# Nanobody mutations against a DUF1033 protein

The target is a DUF1033 domain-containing protein from Granulicatella balaenopterae.

Target sequence: MFQVKVMRGYSEPWWFFEDWQEDVINSQSYQGLATAKIAFNQLKEEYKVQFDHMKAKNNYCIAFWNDNDIEFCEECDDDVQIFTGILIVDQNNQLVIEKEVGEKSVKES

Starting nanobody, numbered sequentially rather than by an antibody scheme: QVQLQESGGGLVQAGGSLRLSCAASERTFRLYAVGWFRQAPGREREFLAQIFWVGSRKYYAESVKDRTTISRDNAKNTVYLEMNNLNADDTGIYFCAAYRGPGGDAPEDFDYWGQGTQVTVSS

In silico complex, binder last:
Amino acid sequence: MFQVKVMRGYSEPWWFFEDWQEDVINSQSYQGLATAKIAFNQLKEEYKVQFDHMKAKNNYCIAFWNDNDIEFCEECDDDVQIFTGILIVDQNNQLVIEKEVGEKSVKES
Amino acid sequence: QVQLQESGGGLVQAGGSLRLSCAASERTFRLYAVGWFRQAPGREREFLAQIFWVGSRKYYAESVKDRTTISRDNAKNTVYLEMNNLNADDTGIYFCAAYRGPGGDAPEDFDYWGQGTQVTVSS
């Protein structure tokens, strides 16, 4: 059992803070990983069109954002960048990781 | 621009503790994620911990998670790193670093760096 999740909040999806599930705005369940990957990749291609910037932690954990997607953060007393994240987790909410030879983190451009 | 100044380094006994400070020049520092790295001689910089602009959000490297605490005091524009149960492998130069916006836990994810403070652990 796998879930494809969409997150929206003040941080990228890969930090897994204790309260991380509060940022989850959509979750879809799939019996198999292959089906979850297809759904994830469809979201990824859709979001690559909608957002100006993206950064991937691995193949199945990606942050997207636009520079103008900003919200006032009362705790910060200032505006902060909003991120939209997509990821695949297993039944234990553990991130699905697929190792790539030579993979590097990419900052926005 | 944010200018960062580390302090609190020096000689520490094995089994002891350290408390490092990272002070910033700018009030907007409260909007930055602030991390700590260290560099032993001949090694690459190692991520230790970072604290986000929401001060309850913290992230620790697994290797030091059980003995390390990061905290921030926005009134003083300062971030603190506490590490307990020190040993010789903890010897190195400790750097604070900051970014605002998209980031990560690698040196290239951080935009501003302090000059570093030396920590030496003696037996």

Every structure and outcome here reflects how a prediction model sees the interface, and none is a lab measurement.

## The CDR loops around target W15 and K55

The first mutant, L31F+R57S, is predicted to diminish binding sharply. In the starting nanobody, L31 in CDR1 rests against target D78, while R57 in CDR2 hydrogen-bonds to target S11, lies against F17 and forms salt bridges with D19 and D23. Serine has neither arginine's reach nor its charge, a likely cause, but the mutant has no reliable pose and L31F may contribute. The starting design remains the parent sequence.

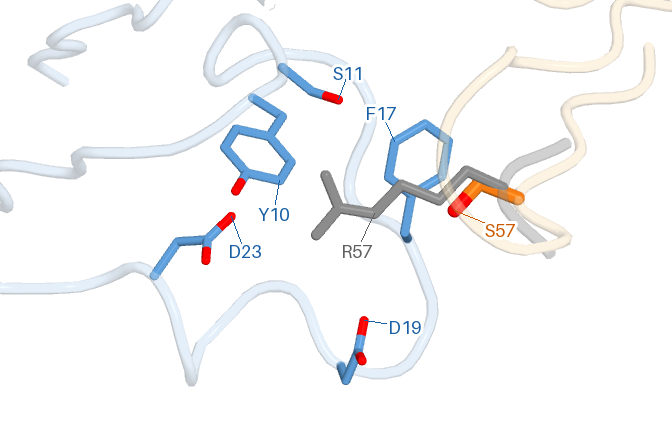
R57S near target Y10, S11, F17, D19 and D23, with the old side chain in gray, the new one in orange and target residues in blue. In every panel, a dashed line is a polar contact in that particular model; the text goes by what most predictions agree on, which may be fewer bonds.

G104L, in CDR3, is predicted to diminish binding. The glycine only grazes target W15 and K55, and with leucine the model cannot place the nanobody confidently. There may be little room for a side chain, or the loop may need backbone angles that suit glycine.

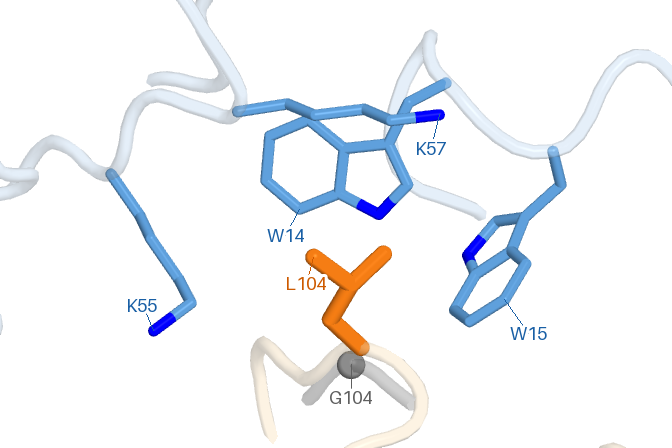
G104L beside target W14, W15, K55 and K57.

P102V leaves predicted binding essentially unchanged. Proline and valine both sit against target W65 and F83, which suggests that this CDR3 position can do without the proline ring if it keeps a compact nonpolar side chain. The parent sequence keeps P102.

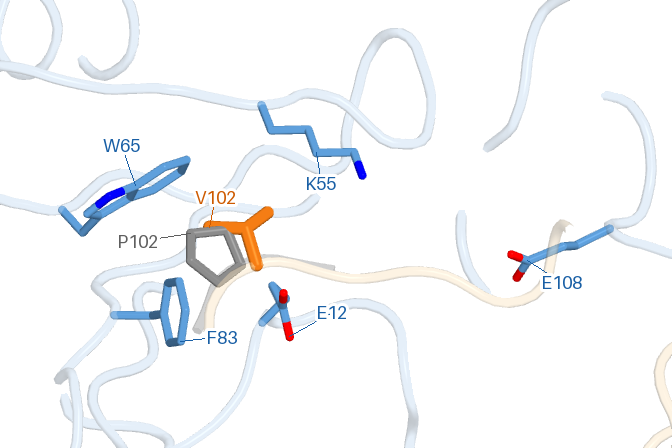
P102V with target E12, K55, W65, F83 and E108.

With Y99Q, also in CDR3, binding is predicted to diminish. The tyrosine makes only glancing contact with target W15, so direct contacts do little to explain why the mutant lacks a dependable pose. The ring might help support the loop.

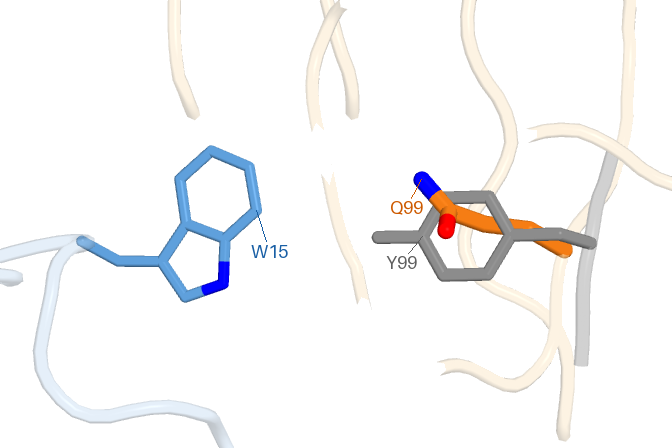
Y99Q next to target W15.

G55H+G103F is predicted to diminish binding. G55 in CDR2 has no stable partner, whereas the backbone of G103 in CDR3 hydrogen-bonds to target E12 and K55. A phenyl ring could disrupt that close approach, though the mutant's placement is uncertain and the two mutations cannot be separated.

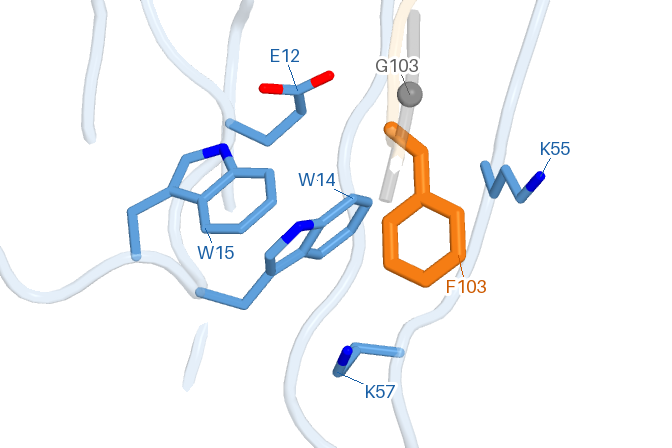
G103F among target E12, W14, W15, K55 and K57.

For G55R+Y99R, the prediction is diminished binding. The new R55 forms salt bridges with target D19 and E22 and a backbone hydrogen bond to E75. However, R99 only brushes target E12 and W15, and nanobody G103 loses its hydrogen bond to target K55. A disturbed CDR3 may outweigh the added charge pairing, and neither mutation is kept.

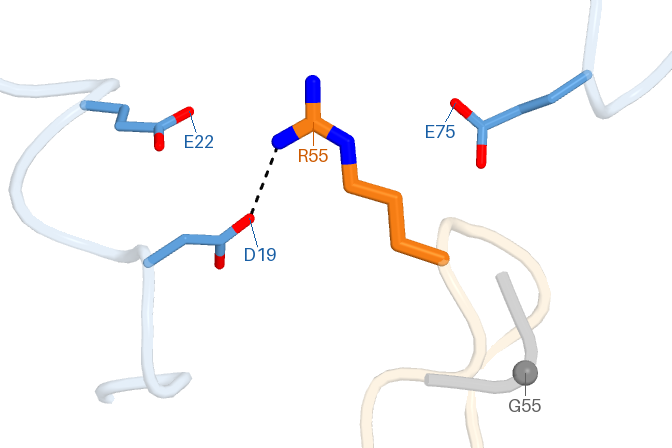
G55R near target D19, E22 and E75, with the old binder laid onto the new pose.

R57I+G103R is predicted to diminish binding greatly. Isoleucine cannot reproduce the salt bridges from R57 to target D19 and D23, and arginine adds bulk where the G103 backbone meets target E12 and K55. No trustworthy pose emerges, and either change could be responsible.

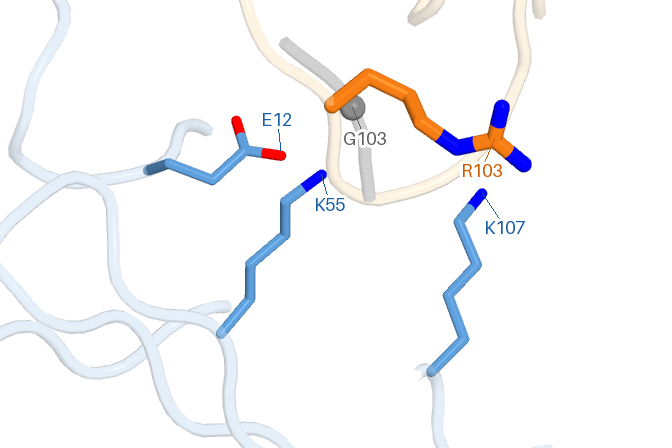
G103R with target E12, K55 and K107.

Q50G, at the start of CDR2, is predicted to diminish binding severely. Glutamine lies against target W15 in the parent sequence, and the mutant cannot be placed reliably. Glycine removes that packing surface and may also loosen the strand leading into the loop.

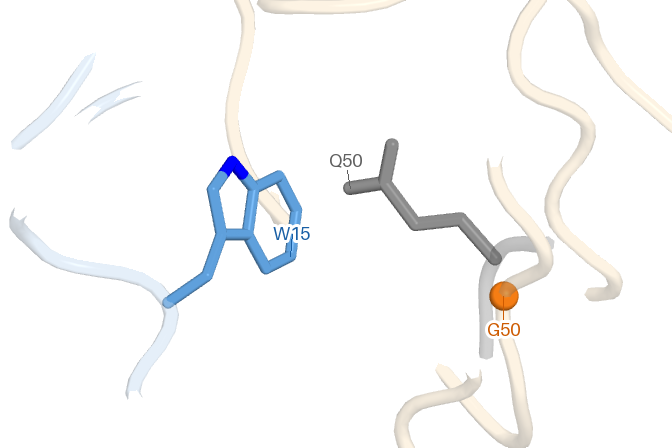
Q50G beside target W15.

Binding is predicted to diminish steeply with D109G. This CDR3 aspartate forms a salt bridge with target K55, and without it the model finds no convincing complex. Since the mutation stands alone, it suggests that the charge pair matters, although glycine's flexibility could add to the cost.

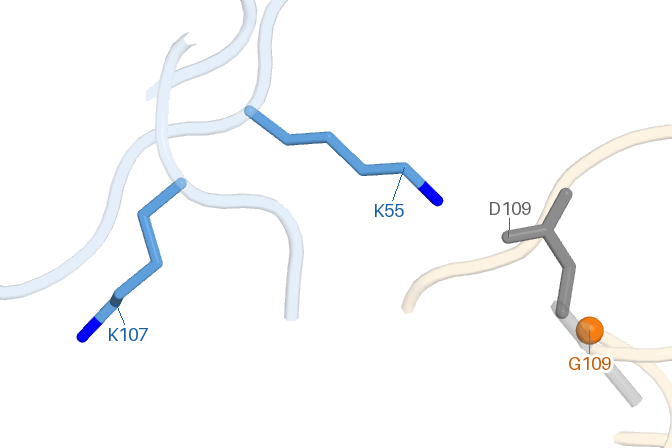
D109G near target K55 and K107.

R57L+G104L is predicted to diminish binding sharply. Leucine at 57 cannot make arginine's polar contacts with target S11, D19 and D23, leucine at 104 replaces the glycine that skims target W15 and K55, and the pose is unresolved. The drop exceeds that of G104L alone, implying that a hydrophobic chain is a poor substitute for R57. The parent sequence is still the starting design.

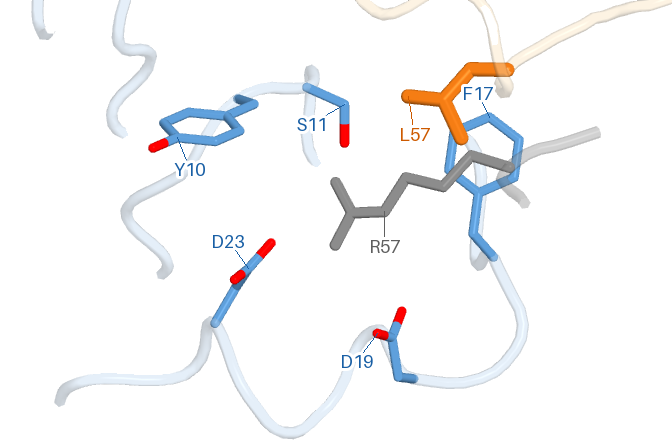
R57L among target Y10, S11, F17, D19 and D23.

## CDR1 and CDR2 along target C73 to V80

F29S+V54E is predicted to boost binding and becomes the parent sequence. In CDR1, F29 has no consistent target contact, but the smaller serine settles against target C76. In CDR2, V54 touches target E75, while the glutamate finds no steady partner.

Elsewhere, nanobody Y32 gains a hydrogen bond to target E12 and packing against E12 and F83. Nanobody R30 loses its bond to the target C76 backbone, and L31 and Q50 lose contact with target D78 and W15, respectively. The interface appears to resettle, but this pair alone cannot show which mutation helps.

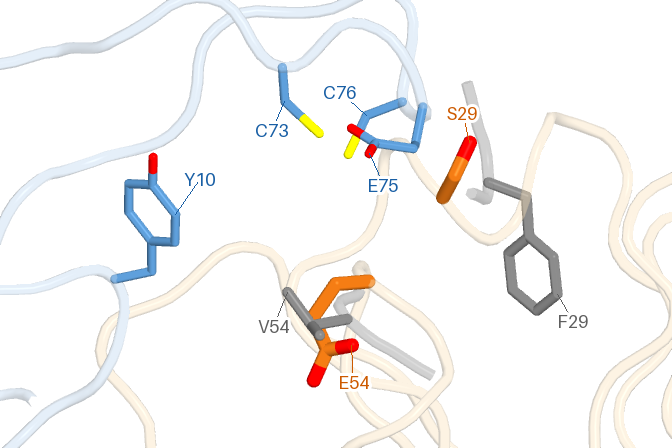
V54E and F29S with target Y10, C73, E75 and C76.

With W53R+G55R, both in CDR2, the model predicts a boost in binding. W53 lies against target Y10, C73, C76 and V80, and arginine keeps the C76 and V80 contacts while adding a salt bridge to target D78. Position 55, previously unengaged, now pairs with target D19, E22 and D23 and bonds to E75 through its backbone.

Nanobody S29 also gains a hydrogen bond to the target C76 backbone and E54 meets target Y10, while R57 loses its bond to target S11. Positive charge plausibly suits this acidic surface, though G55R+Y99R shows that R55 does not guarantee a gain. Both mutations carry forward.

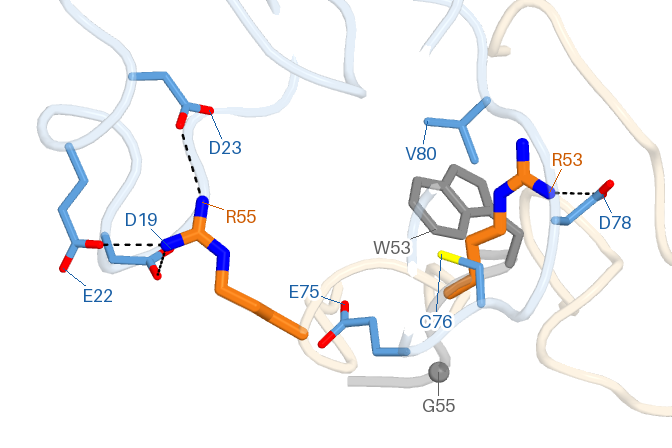
W53R and G55R with target D19, E22, D23, E75, C76, D78 and V80.

F52V+G103N is predicted to diminish binding heavily. In the parent sequence, F52 in CDR2 nestles against target W15 and F17, and the G103 backbone bonds to target E12 and K55. Valine offers less surface to those rings, and asparagine may restrict the CDR3 backbone. Without a reliable pose, neither explanation can be singled out.

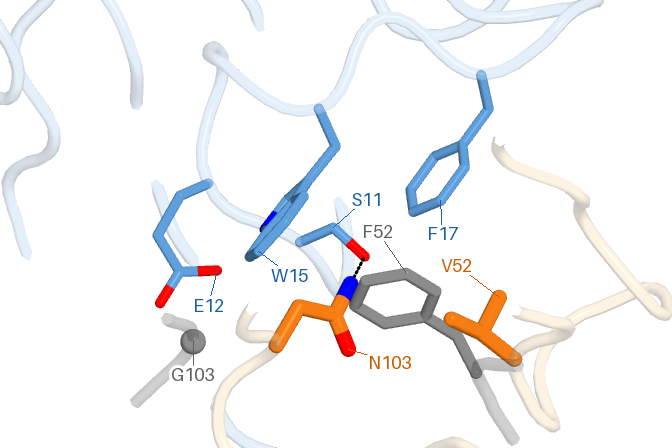
G103N and F52V near target S11, E12, W15 and F17.

E54V, which restores the starting residue, is predicted to boost binding. Glutamate touches only target Y10, whereas valine contacts Y10 and V80. Nanobody R53 gains a hydrogen bond to the target D79 backbone, R57 regains target S11 and P102 meets target K55, although R55 gives up its salt bridges to target E22 and D23.

A nonpolar residue probably fits this spot better than another negative charge near so many acids. It also hints that F29S drove the earlier gain. V54 joins the parent sequence.

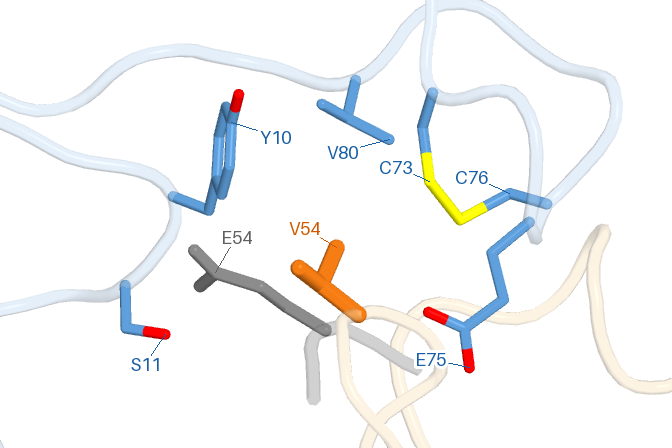
E54V among target Y10, S11, C73, E75, C76 and V80.

## Packing against the target's aromatic residues

F52Y is predicted to diminish binding sharply. Tyrosine keeps the packing against target W15 and F17 and adds a hydrogen bond to W15, and nanobody R55 recovers its salt bridge to target E22. Meanwhile, nanobody R30 and P102 lose contact with target D78 and K55, respectively. These changes do not readily explain so large a drop, though burying a hydroxyl may cost more than its hydrogen bond returns.

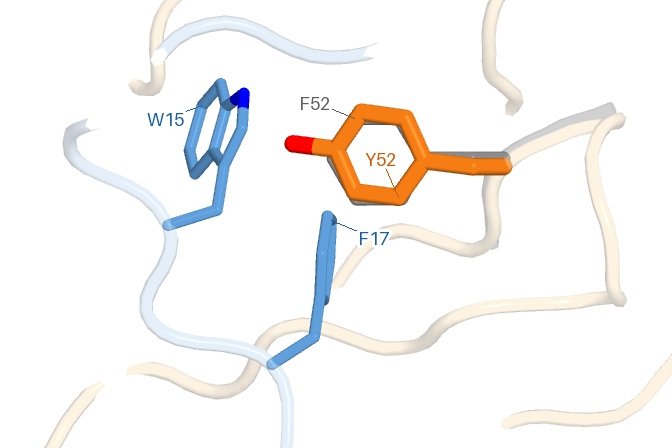
F52Y beside target W15 and F17.

Predicted binding holds about steady with V54L. Leucine keeps target Y10 and trades V80 for C73 and C76, while nanobody R57 loses its bond to target S11. The site seems to accept either aliphatic side chain, and valine stays in the parent sequence.

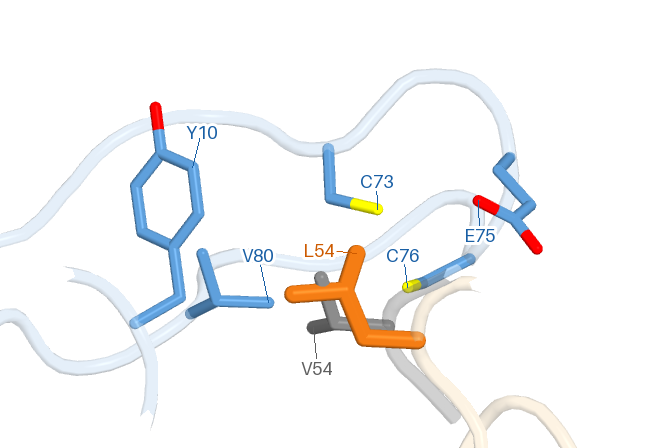
V54L with target Y10, C73, E75, C76 and V80.

P102L is predicted to diminish binding. Leucine still reaches target W65 and F83 but loses proline's contact with K55. Nanobody G103 also loses its bond to target K55, and Y32 comes away from target F83. In CDR2, R55 gains a salt bridge to target E22, and R57 swaps its hydrogen bond from target S11 to the D19 backbone. Given that valine is tolerated in the starting design, leucine's extra length may push neighboring contacts apart.

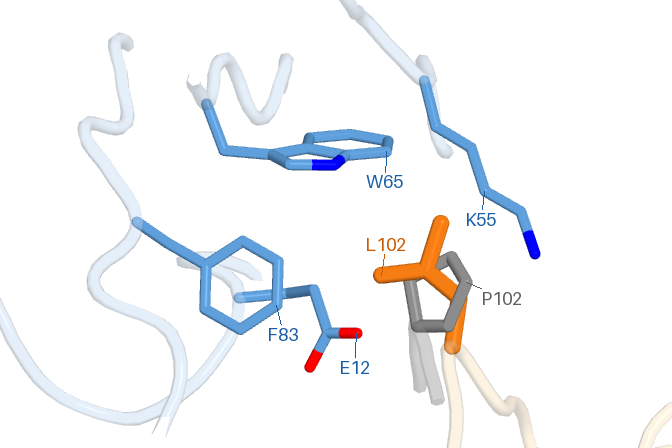
P102L near target E12, K55, W65 and F83.

For F52N+P102M, binding is predicted to diminish greatly. A small polar residue replaces the ring facing target W15 and F17, and a long flexible one replaces the proline against target K55, W65 and F83. Either could spoil the fit, but the model gives no dependable pose to inspect.

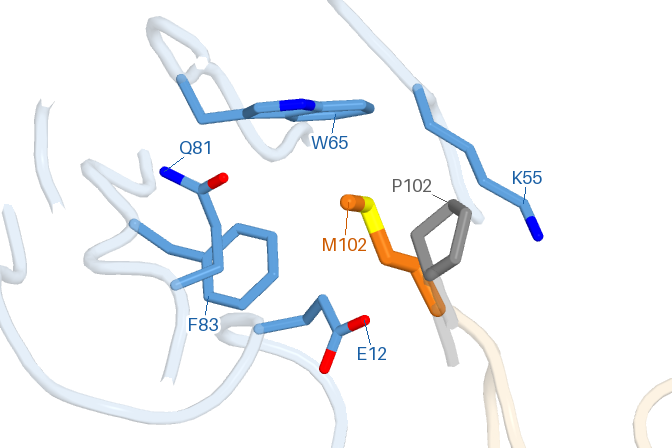
P102M with target E12, K55, W65, Q81 and F83.

R53M+P102W is predicted to diminish binding severely. Methionine only skims target E75 and C76, giving up arginine's salt bridge to D78 and its bond to the D79 backbone. Tryptophan retains target W65 and F83 but not K55, which also loses its salt bridge with nanobody D109. Nanobody R30 and R57 lose target D78 and S11, respectively, although R55 gains a salt bridge to target D23. Lost charge and added bulk may both contribute.

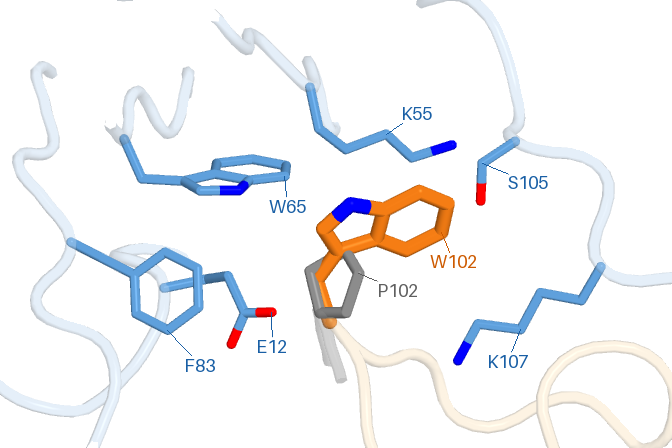
P102W among target E12, K55, W65, F83, S105 and K107.

## The whole interface

The best design carries F29S+W53R+G55R, with position 54 back at valine. It is predicted to boost binding greatly over the starting nanobody, and its interface is modelled with confidence.

Final sequence: QVQLQESGGGLVQAGGSLRLSCAASERTSRLYAVGWFRQAPGREREFLAQIFRVRSRKYYAESVKDRTTISRDNAKNTVYLEMNNLNADDTGIYFCAAYRGPGGDAPEDFDYWGQGTQVTVSS

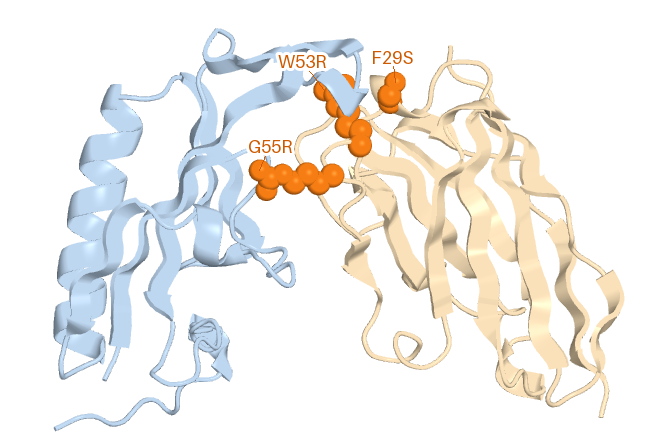
The final complex, with the target in pale blue, the binder in pale orange and side chains that differ from the start as orange spheres.

The predictions favor a binder that meets this target's acidic surface with arginines: R27 at target D77, R53 at D78, R55 at D19, and R57 at D19 and D23. The charges reverse in CDR3, where nanobody D105 and D109 pair with target K57 and K55, respectively.

For packing, they favor phenylalanine at 52 against target W15 and F17, with nanobody Y59 also on W15. Position 54 suits valine or leucine beside target Y10, and position 102 suits a compact residue such as proline or valine against target W65 and F83. In CDR1, a small serine at 29 can bond to the target C76 backbone, with Y32 engaging target E12 and F83. Glycine is the safest choice at 103, whose backbone bonds to target E12 and K55, and at neighboring 104.

The predictions argue against removing the charge at nanobody positions 57 or 109, adding bulk at 102 through 104, or replacing F52, even with tyrosine. They also favor keeping Q50 and Y99, since a residue with little direct target contact can still be costly to change.